User: The target is CitB, a transcriptional regulatory protein from Vibrio cholerae, possibly just one domain of it.

Target sequence: MNQRHVDELFNFQAKTDQLDGLPKGIDELTLIKIQEIYHHEPQAAYTAELLGQAIGISKTTARRYLEYCVASGFLEACIQHGRVGRPERLYQKR

Starting nanobody, numbered sequentially like the target: QVQLQESGGGSVQAGGSLKLSCAASGRTDDIDTWGWFRQAPGQDREFVATINIFGVTRYADSVKGRFTISRDNAKNTGYLQMNSLKPEDTAVYYCAAAEGVAYYGEGDYDYWGQGTQVTVSS

This is the structural model for those sequences.
Amino acid sequence: MNQRHVDELFNFQAKTDQLDGLPKGIDELTLIKIQEIYHHEPQAAYTAELLGQAIGISKTTARRYLEYCVASGFLEACIQHGRVGRPERLYQKR
Amino acid sequence: QVQLQESGGGSVQAGGSLKLSCAASGRTDDIDTWGWFRQAPGQDREFVATINIFGVTRYADSVKGRFTISRDNAKNTGYLQMNSLKPEDTAVYYCAAAEGVAYYGEGDYDYWGQGTQVTVSS
């Protein structure tokens, strides 16, 4: 995560009335952290568990953010054939 | 790698409206953020509005409530609807695009259009 962008976001939010339309439980700062991961590694593919580990949030919270990223058009999801009897979604840029 | 072209500029009387468009070509899948800036004669280029991939918008105080930024990802196009125009809005308007996070700093944006003139007469 670029620290200058994080600092700019905090300053911008403090000085502006934020009417972002984001759902409850979806915070723009966390979305930006996810965006920065894929900006630095455009070929990256993550499960909710791995993304959660990378940015320090629970798997459940990470899945919520990643599904929002899919709905917004930032990411796409496909099925990963992983452990027996438990297919997982893999999140990547389009 | 991305080329931007503005359109929709022109002359209008105070109180009027204009809608600017910015068409992107090239590797447009990489555009996360659209921005609009403007430059009046003898002035530094200034931030007008930005919209990120998640749909979050931010505006300069001078245009808040009058201008609306939007985007159409299927058409690879950004827009700036300008209502209640004032003579002070007279400037060359530039669209900008970024492959990542961008806010009000010109340096955040990777690609720039050539500019389109907007003139508001009293």
């Amino acid at each position: 995560m670029n620290q200058r962008h994080v600092d700019e976001l905090f300053n911008f939010q403090a000085k502006t009335d934020q009417l972002d339309g984001l759902p409850k439980g979806i915070d723009e700062l966390t979305l930006i952290k996810i965006q920065e991961i894929y900006h630095h590694e455009p070929q990256a593919a993550y499960t909710a568990e791995l993304l959660g580990q990378a940015i320090g949030i629970s798997k459940t919270t990470a899945r919520r953010y990643l599904e929002y990223c899919v709905a917004s058009g930032f990411l796409e999801a496909c099925i990963q054939h992983g452990r027996v009897g438990r297919p997982e979604r893999l999140y990547q840029k389009r | 790698q991305v080329q931007l072209q503005e359109s929709g500029g022109g002359s209008v009387q105070a109180g009027g409206s204009l809608k600017l468009s910015c068409a992107a070509s090239g590797r447009t899948d990489d555009i996360d953020t659209w921005g609009w800036f403007r430059q009046a004669p003898g002035q530094d280029r200034e931030f007008v509005a930005t919209i990120n991939i998640f749909g979050v918008t931010r505006y300069a105080d001078s245009v808040k409530g009058r201008f609306t930024i939007s985007r159409d990802n299927a058409k690879n196009t950004g827009y700036l609807q300008m209502n209640s125009l004032k003579p002070e809005d007279t400037a060359v308007y530039y669209c900008a695009a970024a492959e990542g996070v961008a806010y009000y700093g010109e340096g955040d944006y990777d690609y720039w259009g050539q500019g389109t003139q907007v003139t508001v007469s009293s």

Where does it sit?

Reply: On a largely helical surface, where target L31, I32, Y68 and F74 offer nonpolar contact beside polar E28, Q35, E36 and H39. All structures and binding effects here are computed, not measured, and may be mistaken.

User: Briefly: F54W and binding?

Reply: It is predicted to impair it greatly. In CDR2, F54 nestles among target L31, Q35, Y68, C69 and F74. With tryptophan, no reliable pose emerges, suggesting that this pocket is particular about ring shape.

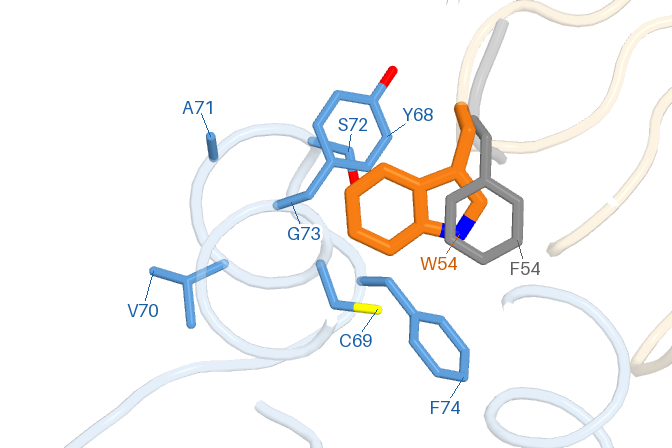
F54W overlaid on the earlier pose near target Y68, C69 and F74, with the old side chain gray, the new one orange and target residues blue. In every panel, a dashed line is a polar contact in that particular model; the description keeps to bonds found in a majority of the models.

User: With T33K, F54V and V56D, does the nanobody still hold onto the target as well?

Reply: No, its predicted hold is far weaker, and its placement uncertain. T33 in CDR1 has no steady contact, while V56 in CDR2 rests against target L22 and E28. Aspartate could repel E28 and valine may underfill the F54 pocket, but these effects can't be separated.

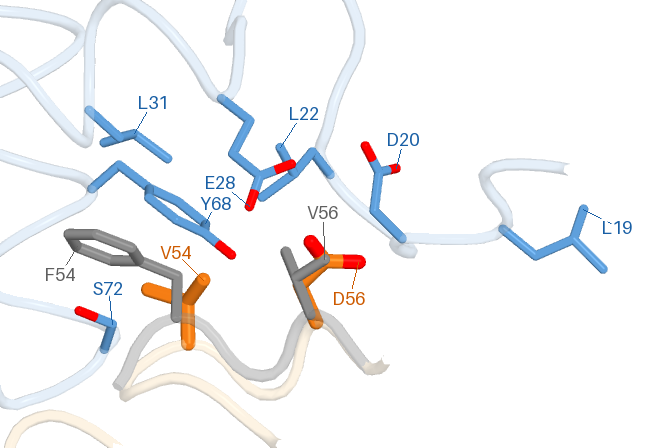
F54V and V56D overlaid on the earlier pose near target L22, E28 and Y68.

User: Do R58H and G100R make it a weaker binder?

Reply: Yes, weaker in the prediction. R58 in CDR2 forms a salt bridge with target E28 and lies against F12; G100 in CDR3 grazes target Q35 and H39. The variant has no dependable pose. Histidine, shorter and mostly neutral, probably can't keep that bridge, though G100R may contribute.

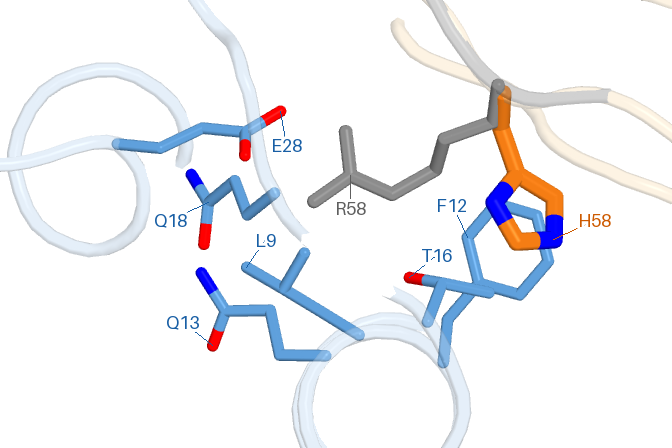
R58H overlaid on the earlier pose near target F12 and E28.

User: What about V56H with Y104V?

Reply: Predicted binding drops sharply. Histidine puts a polar ring where V56 meets target L22 and E28, and valine removes the CDR3 ring resting on target F12. Either could spoil the packing, but the pose is too uncertain to tell.

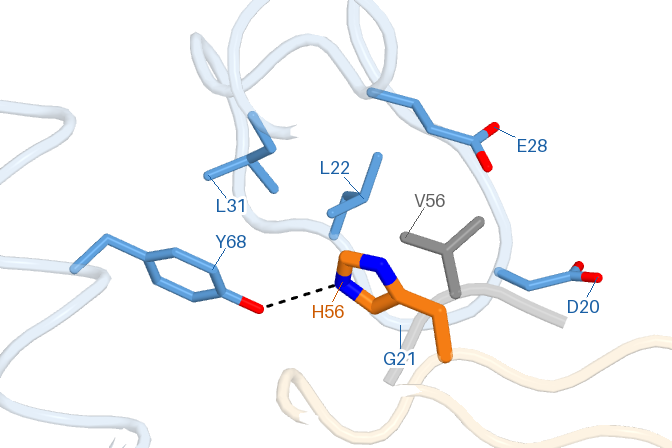
V56H near target L22, E28 and L31.

User: Does the variant with F54G, Y103L and D108E hold on as well as the start?

Reply: No, it is expected to hold far less well, with no settled pose. In CDR3, Y103 touches target H5, E8 and L9, and D108 pairs with target R4 while sitting near the like-charged E8. Glycine would empty the F54 pocket, a plausible cause that isn't isolated here.

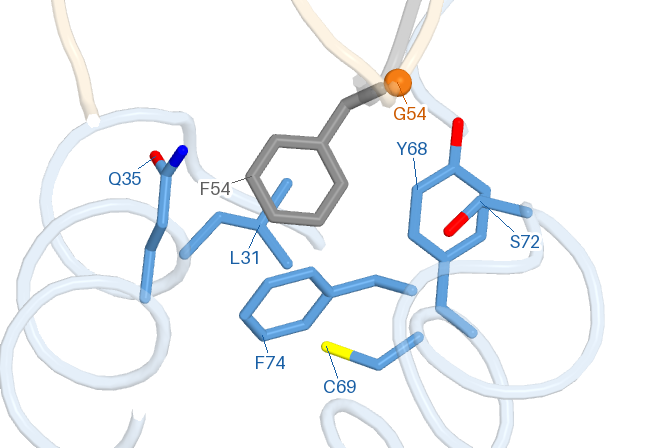
F54G overlaid on the earlier pose near target L31, Y68 and F74.

User: Does N52R weaken binding?

Reply: Yes, the predicted loss is large. N52 in CDR2 hydrogen-bonds to target E28. Arginine offers a complementary charge, yet no clear placement results, so it may be too long for this spot.

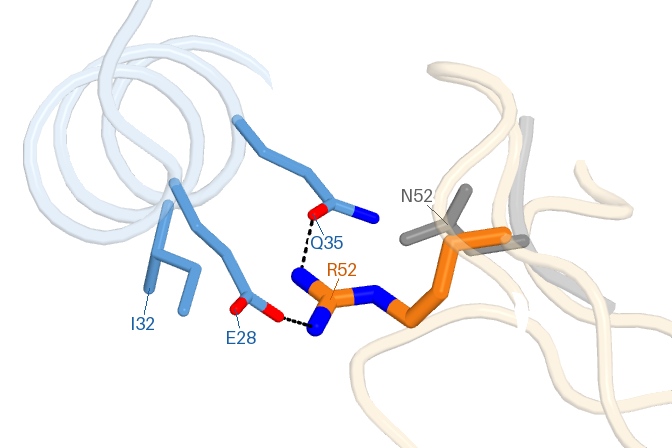
N52R near target E28, I32 and Q35.

User: Briefly: T33S and binding?

Reply: Essentially no predicted effect. Neither threonine nor serine makes steady contact with the target, so the missing methyl group seems to matter little. The start remains the working design.

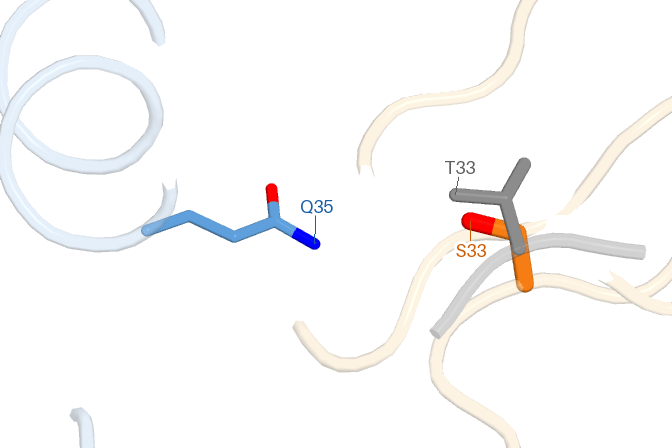
T33S near target Q35.

User: Does the R58V variant keep its grip as well as before?

Reply: No, its modelled grip is weaker and its pose unresolved. Valine can't form the salt bridge to target E28 and probably can't reach F12. With R58 edited alone, this supports a need for a long, positive side chain.

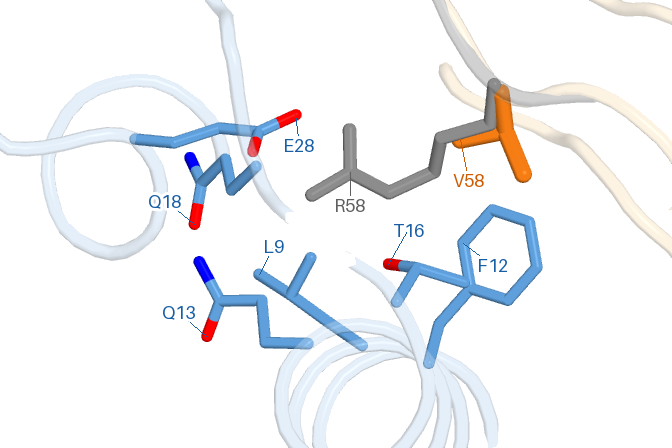
R58V overlaid on the earlier pose near target F12 and E28.

User: Do N52R, V101F and Y104R together make a weaker binder?

Reply: Yes, far weaker by prediction, without a trustworthy pose. The edits replace N52's hydrogen-bonding amide, Y104's ring on target F12, and V101, which lies in CDR3 against target H5, I32, Q35 and E36. N52R is similarly costly alone, so this says little about the other two.

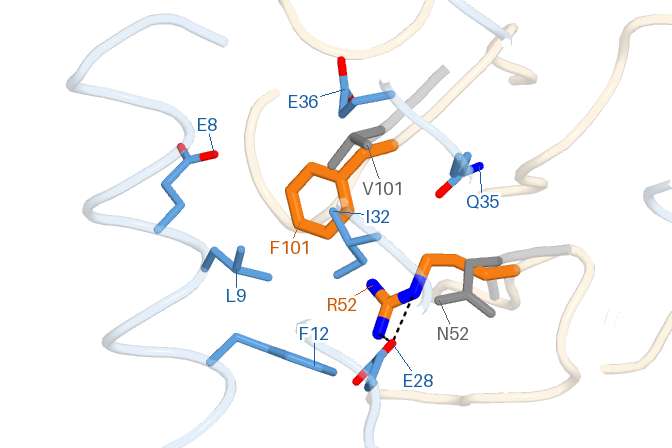
V101F and N52R near target E28, I32 and E36.

User: What do T57R and G100F do?

Reply: They improve predicted binding, and this becomes the working design. G100 only skims target Q35 and H39, whereas F100 lies against Q35, E36 and H39. In CDR2, position 57 goes from no steady contact to brushing target D20. The ring's added surface is the likelier benefit, though neither edit is tested alone.

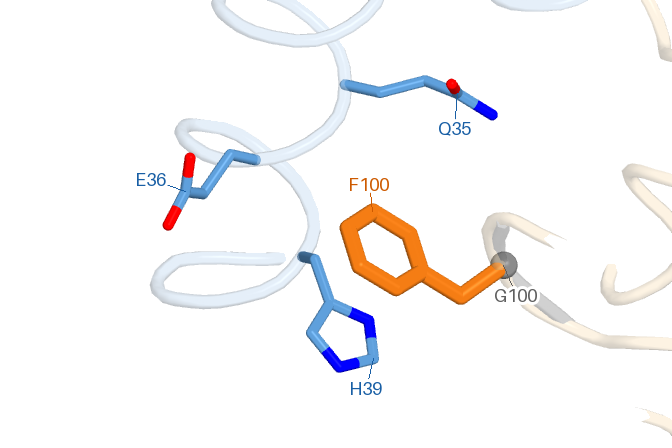
G100F near target Q35, E36 and H39, with the old binder overlaid on the new pose.

User: With G55P, R58F and Y59G added, does it hold on as well?

Reply: No, much less well in the model, which can't place it reliably. In CDR2, G55 grazes target D20, R58 pairs with target E28, and Y59 has no steady contact. Phenylalanine removes the charge, while proline and glycine could reshape the loop; any might be responsible.

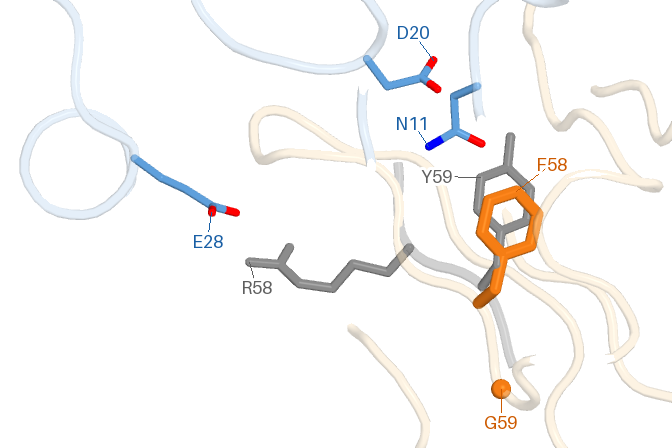
R58F and Y59G overlaid on the earlier pose near target D20 and E28.

User: Do I53R and V101N weaken it?

Reply: Yes, greatly, as predicted here. In the working design, I53 in CDR2 leans on target G73 and F74, and V101 on target I32. Both nonpolar side chains turn polar, which may cost packing, but without a firm pose neither can be singled out.

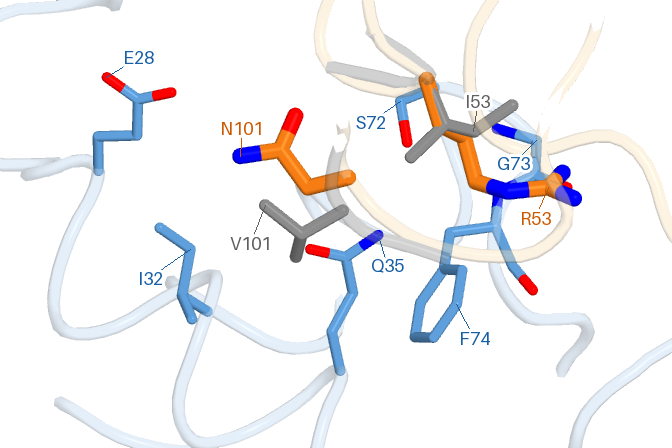
I53R and V101N overlaid on the earlier pose near target I32, G73 and F74.

User: Briefly: D29T and binding?

Reply: It impairs predicted binding. This CDR1 position has no steady target contact before or after. Elsewhere, F54 gains contact with target S72 and N52 loses its hydrogen bond to target E28. That hints at an indirect shift, though the contacts don't reveal its cause.

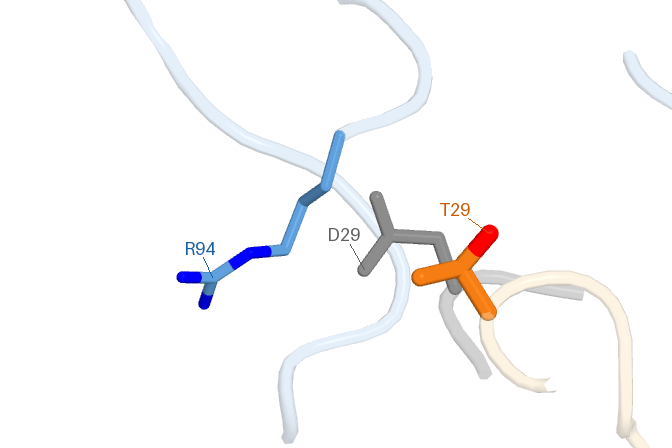
D29T near target R94.

User: Does the variant with F54L and V101D hold on as well as the working design?

Reply: No, its computed hold is far poorer, with no convincing pose. Besides filling its pocket, F54 makes a backbone hydrogen bond to target Y68 in the working design. Leucine may fit less snugly, and aspartate swaps the valine on target I32 for a negative charge near an acidic surface. Either could account for the loss.

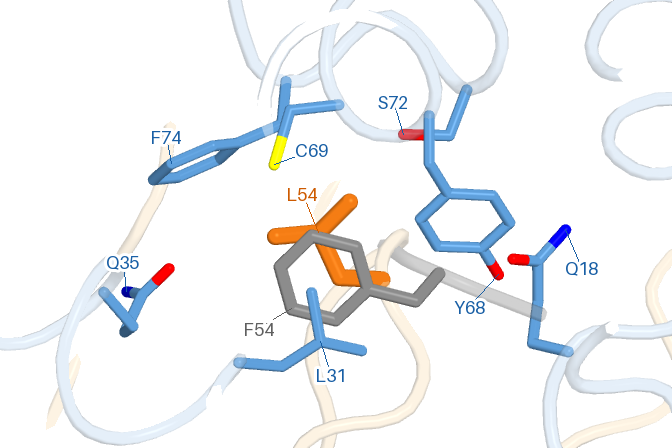
F54L near target L31, Y68 and F74.

User: Does V101K make it a weaker binder?

Reply: No, a far stronger one by prediction, and it joins the working design. V101's packing against target I32 gives way to a salt bridge from K101 to target E36. Lysine's reach and positive charge apparently suit this spot, and as the only edit it earns the credit.

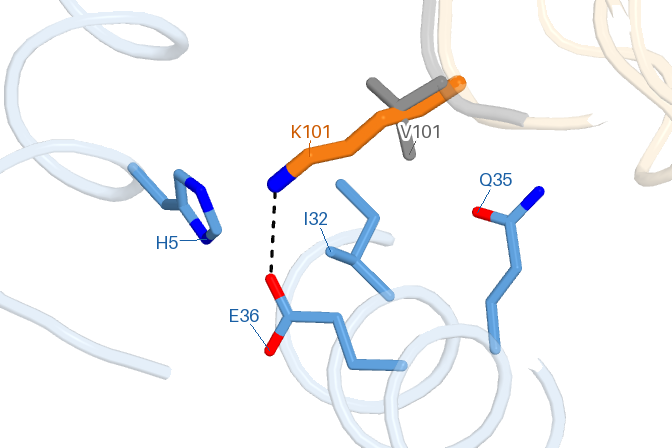
V101K near target I32 and E36, with the old binder overlaid on the new pose.

User: What about D29T, D32E and G105N together?

Reply: They improve predicted binding, and all are carried forward. In CDR1, E32 keeps D32's hydrogen bond to target Q35 and contact with F74, and adds a salt bridge to target K93, plausibly through its extra length. T29 loses D29's faint touch on target R94, and position 105 in CDR3 has no steady contact either way. D32E is the likeliest contributor, especially as D29T alone hurts in an earlier background, but it isn't isolated.

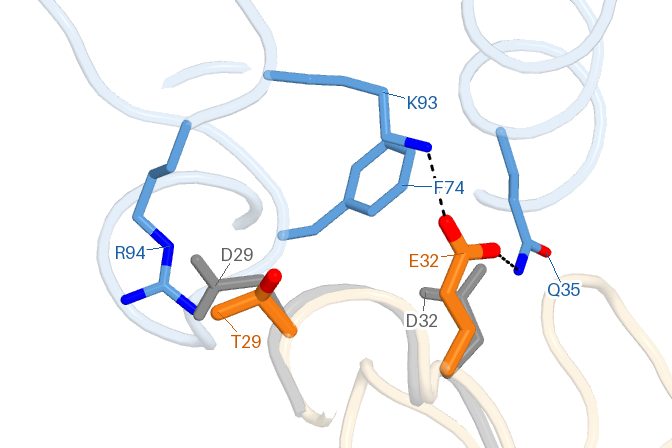
D32E and D29T near target Q35, F74, K93 and R94.

User: Which design is best overall?

Reply: That one, carrying D29T, D32E, T57R, G100F, V101K and G105N. It is predicted to bind far better than the start, with a confidently modelled interface.

Its sequence: QVQLQESGGGSVQAGGSLKLSCAASGRTTDIETWGWFRQAPGQDREFVATINIFGVRRYADSVKGRFTISRDNAKNTGYLQMNSLKPEDTAVYYCAAAEFKAYYNEGDYDYWGQGTQVTVSS

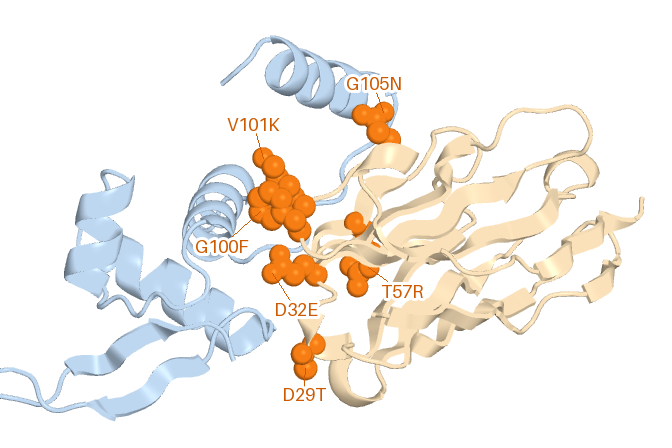
The final complex, with the target pale blue, the binder pale orange and side chains that differ from the start as orange spheres.

User: So what does this target want from a binder?

Reply: The predictions favor a nonpolar core ringed by matched polar partners. Binder F54 sits among target L31, Q35, Y68 and F74, flanked by I53 on target G73 and F74 and V56 on target L22. Target E28 takes a compact hydrogen-bond donor at binder 52 and a long, positive side chain at 58, while target E36 favors lysine at 101. With less certainty, the models also favor an aromatic ring at 100 against target H39 and glutamate at 32 to reach target K93.

They argue against tryptophan at 54, arginine at 52 and giving up the charge at 58. Smaller residues at 54, polar ones at 53 or 56 and aspartate at 101 also look unfavorable, though only in combinations. Even a position without steady contact, such as 29, can't be assumed free to change.